User: The target is a glycosyltransferase from Lactiplantibacillus plantarum, possibly just one domain, and the binder is an 88-residue minibinder.

Target: MVEDYSGLMSIYSKESPDLLRNAFDSILAQTILPKEFVCVLDGPIGLKLTEVVKWFKSECINRNIKIVFVKNPVNCGLGISLAEGLRACSYEYIGRFDSDDLNNPERMEVMLNYMLDCKINLNAVRTK

Starting binder: MSKLSEEELKELKNSLIELEEKVSDRFKNGKIHFLFRPHPDSDYIVVAIMFVYEDRKKKKLFFGKIFDLEDENVKEDFERFLRKIERR

The predicted pose of the binder on its target:
């Protein structure tokens, strides 16, 4: 069973471009790709990070993933950044991806199936 | 086969419980879910740790990590992940 989802990531100036590229590669290698990806740019990010982000945007377009950018003029911090990004997400299920994490190819498939199973069971038991 | 003994698995579970207590205020409207399940194509066992936050509009934000218990570095990888979550 497959559910559409939004990906969400916050990126700020001190992120490693190499780690960010690897994180993006692992997102593109998911067995279930997001239908939408929201990138929050939490303050200016500089040239190297911008190049990685532009590459990711191109890859999303090639895979029919809607790419959305939320740009903060100054660094506001992870919590505010994620809250802003969450408001821009169009889907009920939002997978948070951190810019320095590698994701197993099956991460979203396993996690979405678990979440959908919980939703079905909760709805069947609770009529609220 | 798992690289962790039964005792090490119990320590891992206890570490997850302790983590939940330490970070509960940051995930006030969320839950931490732990899945211990076989790999779908083999007899390998994977551990999925999911942090789920639900907002007032019923959007479900989740993140986490999958650990392969057959990986010789799984204990170190798990402990690194826990420290990262405590820091954030």
């Amino acid at each position: 069973m497959v559910e559409d989802y939004s990906g969400l990531m916050s990126i700020y100036s001190k992120e490693s471009p190499d780690l960010l590229r690897n994180a993006f590669d692992s997102i593109l290698a998911q067995t279930i790709l997001p239908k939408e990806f929201v990138c929050v740019l939490d303050g200016p990010i500089g040239l190297k990070l911008t190049e990685v982000v532009k590459w990711f945007k191109s890859e999303c377009i090639n895979r029919n993933i809607k790419i959305v950018f939320v740009k903060n003029p100054v660094n506001c911090g992870l919590g505010i950044s994620l809250a802003e990004g969450l408001r821009a997400c169009s889907y009920e299920y939002i997978g948070r991806f951190d810019s320095d994490d590698l994701n197993n190819p099956e991460r979203m498939e396993v996690m979405l199936n678990y979440m959908l199973d919980c939703k079905i069971n909760l709805n069947a038991v609770r009529t609220k | 086969m798992s690289k962790l003994s039964e005792e090490e698995l119990k320590e891992l579970k206890n570490s997850l419980i302790e983590l939940e207590e330490k970070v509960s205020d940051r995930f006030k409207n969320g839950k931490i879910h732990f899945l211990f399940r076989p790999h779908p194509d083999s007899d390998y066992i994977v551990v999925a740790i999911m942090f789920v936050y639900e907002d007032r509009k019923k959007k479900k934000l989740f993140f986490g990590k999958i650990f392969d218990l057959e990986d010789e570095n799984v204990k170190e990888d798990f402990e690194r992940f826990l420290r990262k979550i405590e820091r954030r």

What does the site look like?

Model: It combines a target strand, Y93 to R96, a helical face bearing V110, M111, Y114 and M115, and an acidic loop with D98, D100 and D101. The binder's third strand pairs with the target strand, while its first two strands lie against the helix. All structures and binding effects here come from computation, not experiment.

User: Tell me whether the binder mutations P40->K + F63->Q + K65->Q affect binding.

Model: They seem to: predicted binding weakens sharply, and no reliable pose emerges. Binder F63 originally rests on target R96, K65 only grazes the target, and P40 has no stable contact. The cause can't be assigned to one mutation.

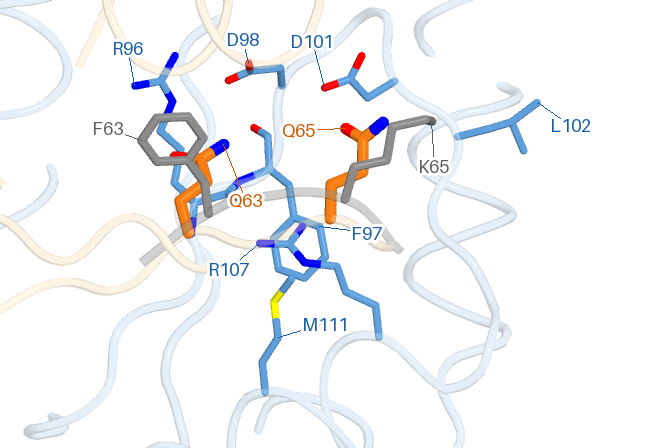
F63->Q and K65->Q overlaid on the earlier pose near target R96, L102 and M111, with old side chains gray, new ones orange and target residues blue. Dashes in these pictures mark polar contacts in a single prediction; the discussion ignores those that don't recur across predictions.

User: Does H39->N + L61->Q + I66->A favour binding or disfavour it?

Model: It strongly disfavours it in the prediction, leaving the pose uncertain. Binder L61 normally covers target I94 and R96, and I66 meets target N104, R107 and V110. Losing nonpolar surface at both may be too costly.

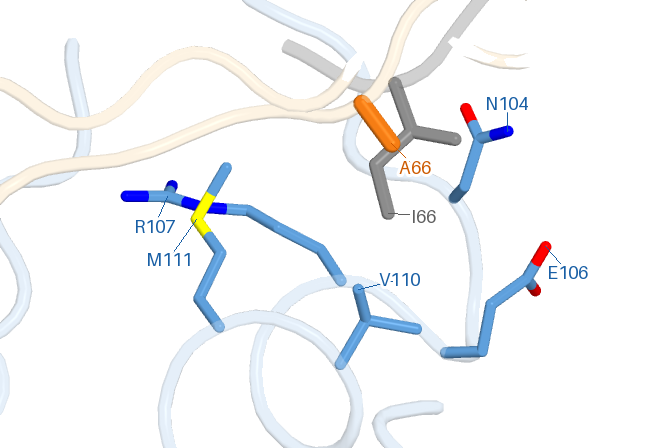
I66->A overlaid on the earlier pose near target N104, R107 and V110.

User: Were the binder to carry L35->W + R37->Y + F62->L + F63->Q, how would it fare?

Model: Likely better than the start, so this candidate becomes the working design. The larger W35 keeps target Y114 and reaches V110 and R126, while Y37 settles on V110, which arginine only brushed. L62 gives up phenylalanine's broad packing for target M115, but preserves the backbone pairing with I94 and R96 and adds a backbone hydrogen bond to R107. Q63 hydrogen-bonds to target R96, which phenylalanine's ring cannot do. The credit belongs to the set.

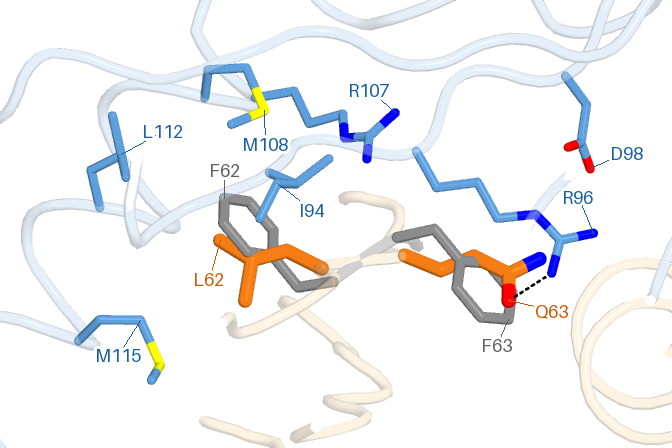
F62->L and F63->Q beside target I94, R96, R107 and M115.

User: Is the I32->V + K59->E variant going to bind worse?

Model: Yes, far worse by prediction, with no dependable pose. Binder I32 has no lasting contact, which points toward position 59. Lysine there donates hydrogen bonds to the backbone of target L86 and C89, whereas glutamate would bring a negative charge to those carbonyl oxygens.

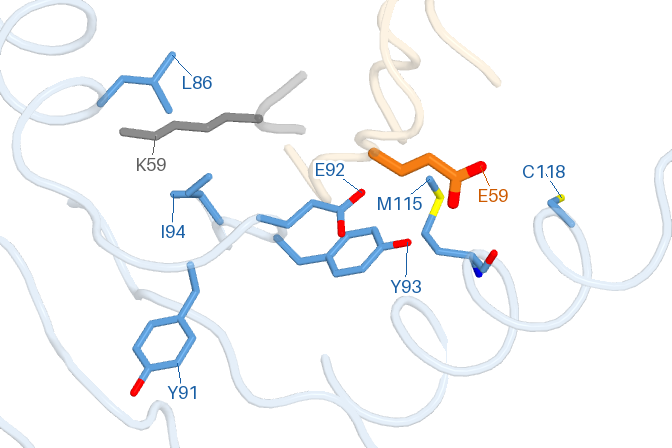
K59->E overlaid on the earlier pose near target L86, E92 and I94.

User: How would binding shift with F36->K + K59->M + L62->S + R87->K?

Model: It would likely weaken greatly, and the binder moves. M59 still touches target L86 and I94 but loses the hydrogen bonds. Small, polar S62 loses target M115 and the pairing with I94. Binder positions 36 and 87 also let go of target T127 and D98, respectively.

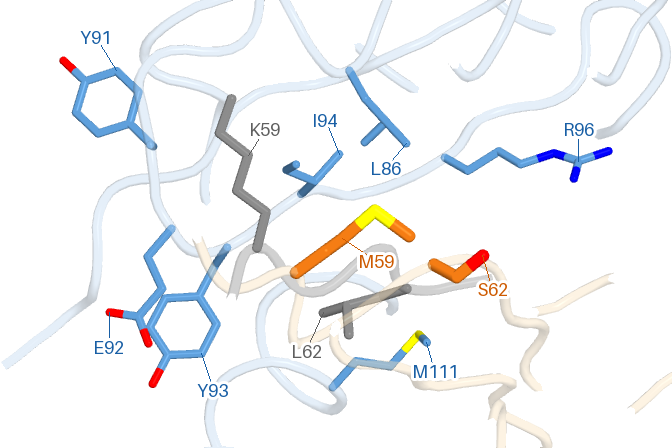
L62->S and K59->M near target L86, I94 and R96.

User: Y37->H + K60->N: keep or toss, binding-wise?

Model: Toss; predicted binding is much worse. N60 preserves the strand pairing, but its salt bridge with target E92 becomes a neutral hydrogen bond. H37 leaves target V110, and binder H33 and M50 lose packing on the helix, so the damage may lie largely there.

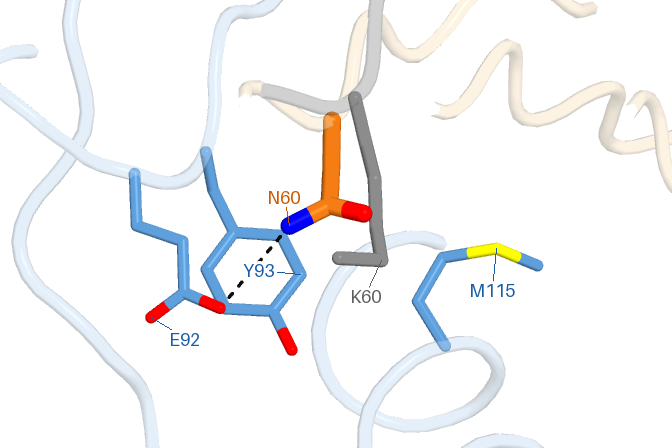
K60->N beside target E92 and Y93.

User: Tell me whether L4->I + I17->K + R88->Q affects binding.

Model: It seems to: modelled binding improves, and this is the new working design. Binder R88 had no stable contact in the previous one, whereas Q88 hydrogen-bonds to target R96. A neutral amide plausibly approaches that arginine more easily than another positive charge does. Binder positions 4 and 17 stay off the interface, though indirect effects remain possible.

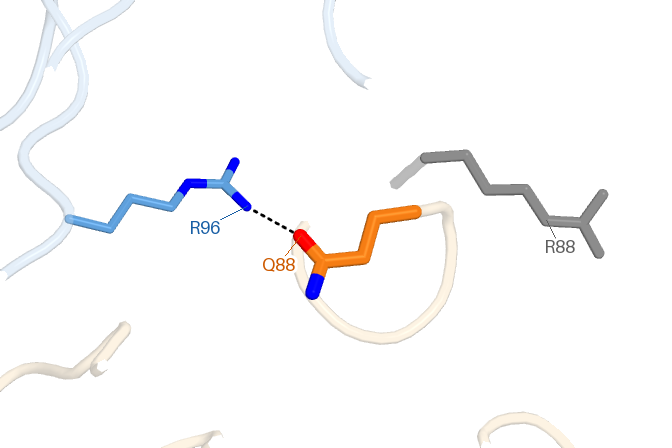
R88->Q beside target R96.

User: Does Y53->R + K59->L + K65->R + K84->L favour binding or disfavour it?

Model: It is predicted to disfavour it heavily, and the pose is unresolved. Leucine can reproduce neither the hydrogen bonds of binder K59 nor the salt bridges from K84 to target D98, D100 and D101. Binder Y53's contact with target L86 is also at stake.

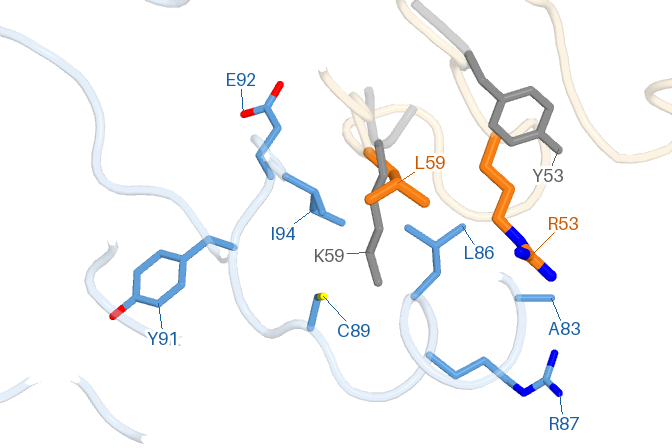
K59->L and Y53->R near target L86, R87 and C89.

User: With K58->R + L62->F + Q63->P, how would the binder compare with the working design?

Model: Likely far worse, with no trustworthy pose. Phenylalanine at 62 was accommodated in the starting binder, so I suspect P63. Proline removes the side-chain hydrogen bond to target R96 and lacks a backbone NH, which suits a strand poorly.

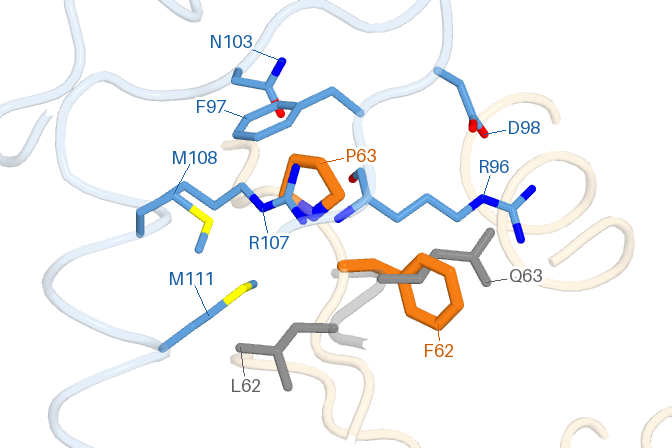
L62->F and Q63->P overlaid on the earlier pose near target R96, R107 and M111.

User: Is P40->K + K59->L + Q63->N going to bind worse?

Model: Yes, the prediction is worse. L59 retains only its contact with target I94. N63 touches target R96 without hydrogen-bonding, perhaps because it is shorter than glutamine. Binder M50 and V52 also lose helix contacts, although H39 gains a hydrogen bond to target E106.

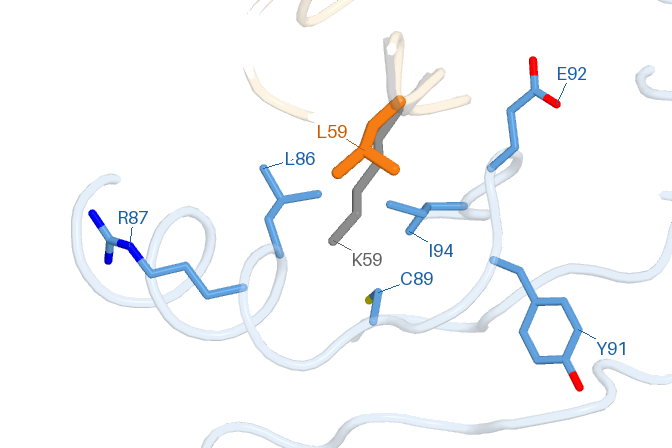
K59->L near target L86, C89 and I94.

User: How would binding shift if the binder took on H33->M + Y53->D + K60->N + L62->N?

Model: It would probably fall a long way, and no clear pose forms. Methionine cannot replace binder H33's hydrogen bond to target Y114. D53 and N62 put polar groups where the binder met target L86 and M115, which may compound the loss.

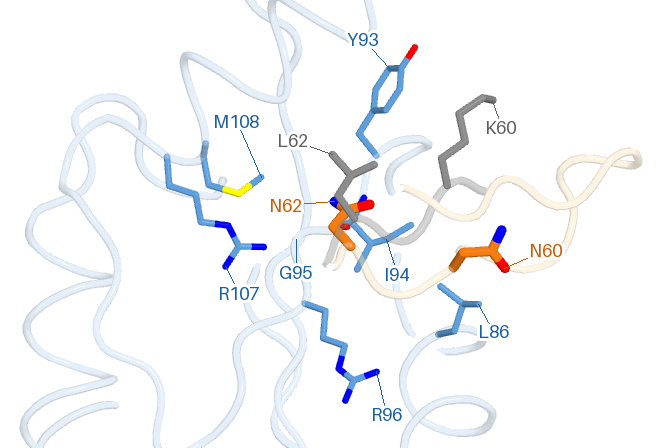
L62->N and K60->N overlaid on the earlier pose near target Y93, I94 and R96.

User: Keep or toss Y37->I + D55->L + K59->W?

Model: Toss; computed binding worsens. W59 lies against target L86 and I94 without lysine's hydrogen bonds, while I37 and L55 only skim target V110 and L86, respectively. Extra hydrophobicity apparently doesn't make up for the lost fit.

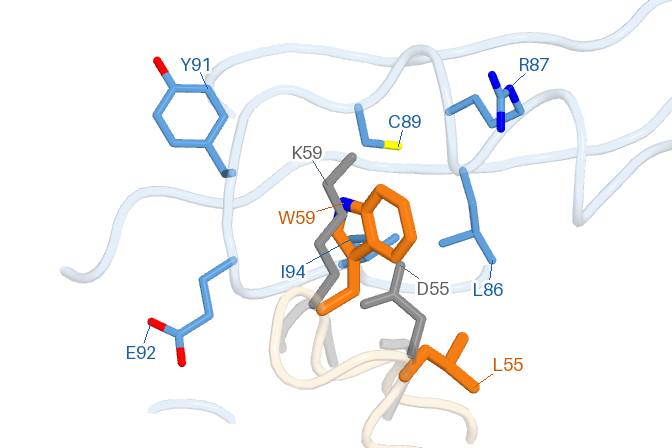
K59->W and D55->L near target L86, C89 and I94.

User: Tell me whether L61->V + I66->V changes binding.

Model: It seems to: predicted binding improves, making this the working design. V61 keeps target I94 and trades R96 for L86, while V66 retains only N104. Binder Y37 now packs against and hydrogen-bonds to target E106, possibly using room freed at 66. Valine also suits strands. Other binder contacts with target L86 disappear, so the contacts explain the gain only partly.

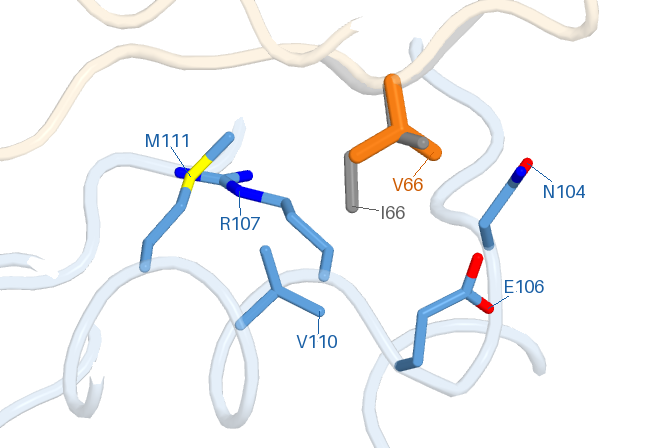
I66->V near target N104, E106 and V110.

User: Does K60->E + L62->E + K65->P + K84->R favour binding or disfavour it?

Model: It disfavours it severely in the model, which finds no convincing pose. E60 would sit near the like-charged target E92, E62 would bring charge to a nonpolar patch, and P65 could distort the binder's strand. R84 keeps its positive charge and can't be judged separately.

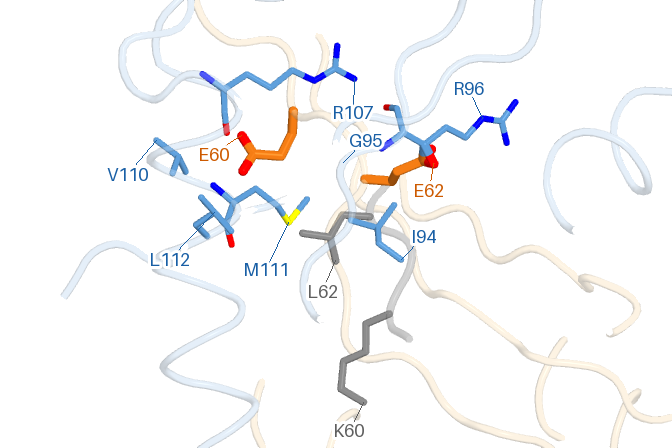
L62->E and K60->E near target I94, R96 and M111.

User: Were the binder to carry H33->N + Y37->H + V52->I + K59->I, how would it do?

Model: Likely much worse, in a shifted pose. N33 loses the hydrogen bond to target Y114, H37 the one to E106, and I59 those to the target backbone. I52 comes off target M115, and binder M50 loses M111 and Y114.

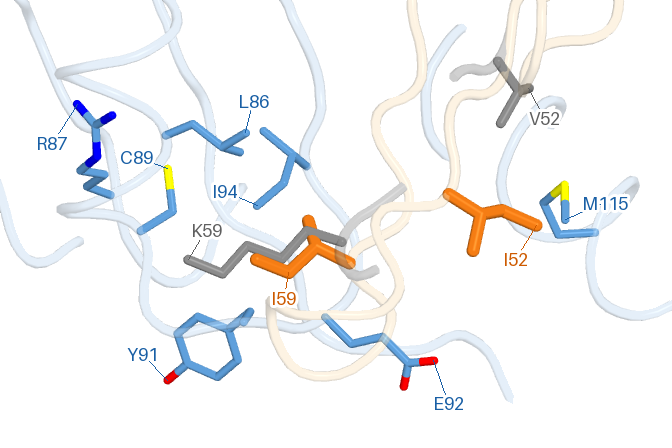
K59->I and V52->I near target L86, I94 and M115.

User: Is Y37->K + Q63->F + G64->F + V66->Q going to bind worse?

Model: Yes, predicted binding is far poorer, without a credible pose. The side chains that hydrogen-bond to target E106 and R96 are both replaced. Binder G64's backbone bonds to target R107, and a bulky ring there may prevent that close approach.

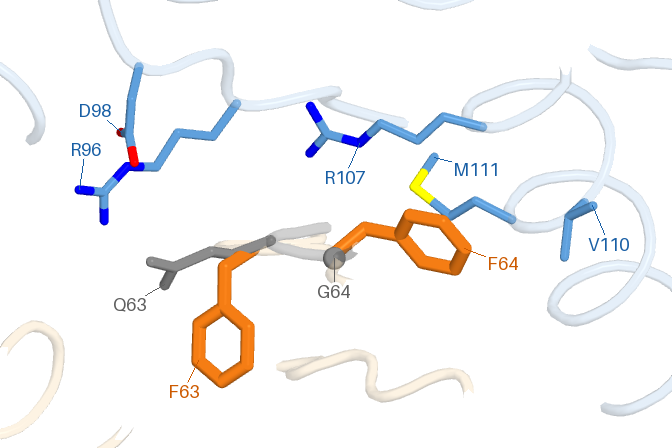
G64->F and Q63->F near target R96, R107 and M111.

User: How would binding respond to Y37->S + K60->M + L62->I + G64->A?

Model: It would likely weaken drastically, with the pose left in doubt. Serine is probably too short to span target E106 and V110 as binder Y37 does. I62 and A64 add bulk close to the binder's backbone, possibly crowding its hydrogen bonds to the target.

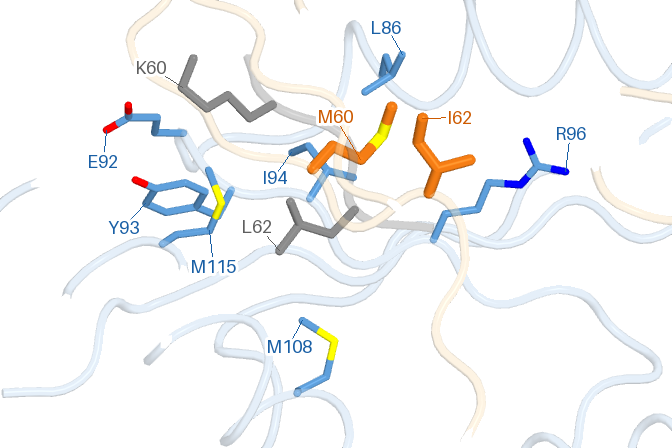
L62->I and K60->M overlaid on the earlier pose near target Y93, I94 and M115.

User: W35->F + L62->M + V66->I + Q88->E: keep or toss?

Model: Toss; binding is expected to worsen. M62 gains packing on target Y93, M111 and L112, and I66 regains its wider contacts, yet binder Y37 loses target E106 and G64 loses R107. F35 no longer reaches target M111. E88 forms a salt bridge with target R96 but sits near the negative D98. Added contacts needn't mean a better fit.

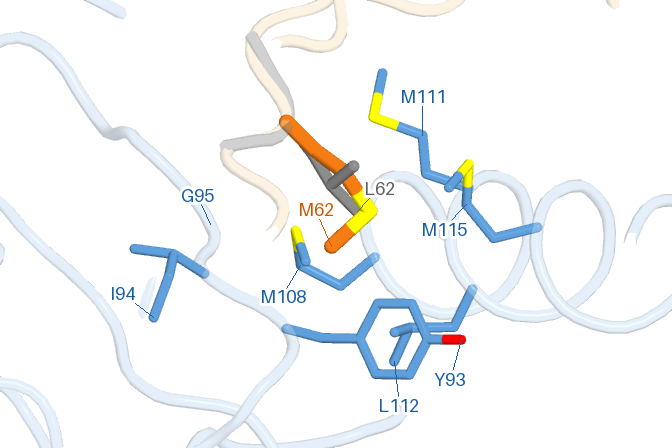
L62->M beside target Y93, M111 and L112.

User: Tell me whether Y37->M + I49->H + K59->Y affects binding.

Model: It seems to: predicted binding drops steeply, and the binder shifts. Y59 keeps a hydrogen bond to the backbone of target L86 but not C89. M37 leaves target E106 and V110 for Y114, H49 makes only glancing contact, and binder M50 and V52 lose helix packing.

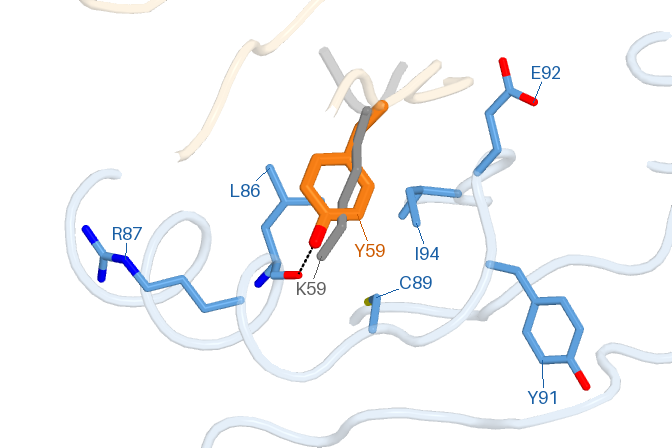
K59->Y near target L86, C89 and I94.

User: Which design comes out best overall?

Model: The one carrying L35->W + R37->Y + F62->L + F63->Q, then L4->I + I17->K + R88->Q, then L61->V + I66->V. It is predicted to bind far better than the start, with a confidently modelled interface.

Final binder: MSKISEEELKELKNSLKELEEKVSDRFKNGKIHFWFYPHPDSDYIVVAIMFVYEDRKKKKVLQGKVFDLEDENVKEDFERFLRKIERQ

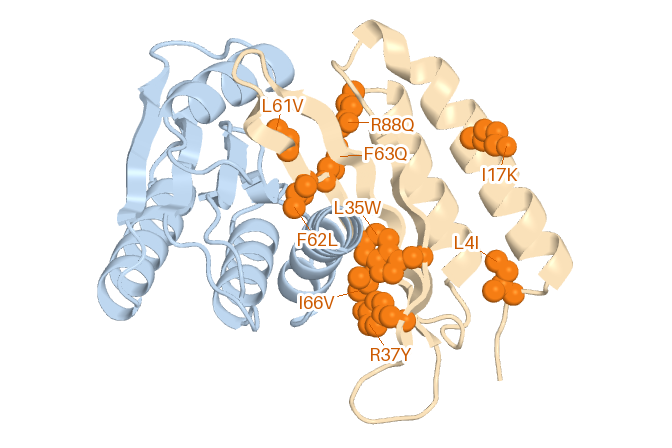
The whole final complex, target pale blue and binder pale orange, with side chains that differ from the start as orange spheres.

User: So what does this target want from a binder?

Model: The predictions favour a strand that pairs with target E92, I94 and R96 through the backbone of binder positions 60 and 62. Along it, they favour lysine at 59 for the target's backbone carbonyls, lysine at 60, modest nonpolar side chains at 61, 62 and 66, and glycine at 64. Against the target helix, they favour binder H33, W35 and Y37, combining ring packing with hydrogen bonds to target Y114 and E106, supported by nonpolar M50 and V52. Glutamines at binder 63 and 88 suit target R96, and lysine at 84 suits the acidic loop.

Since the mutations come in groups, each preference is an inference. The predictions argue against replacing binder K59 or Y37, putting polar side chains at 62, adding bulk at 64, or placing proline in the pairing strand.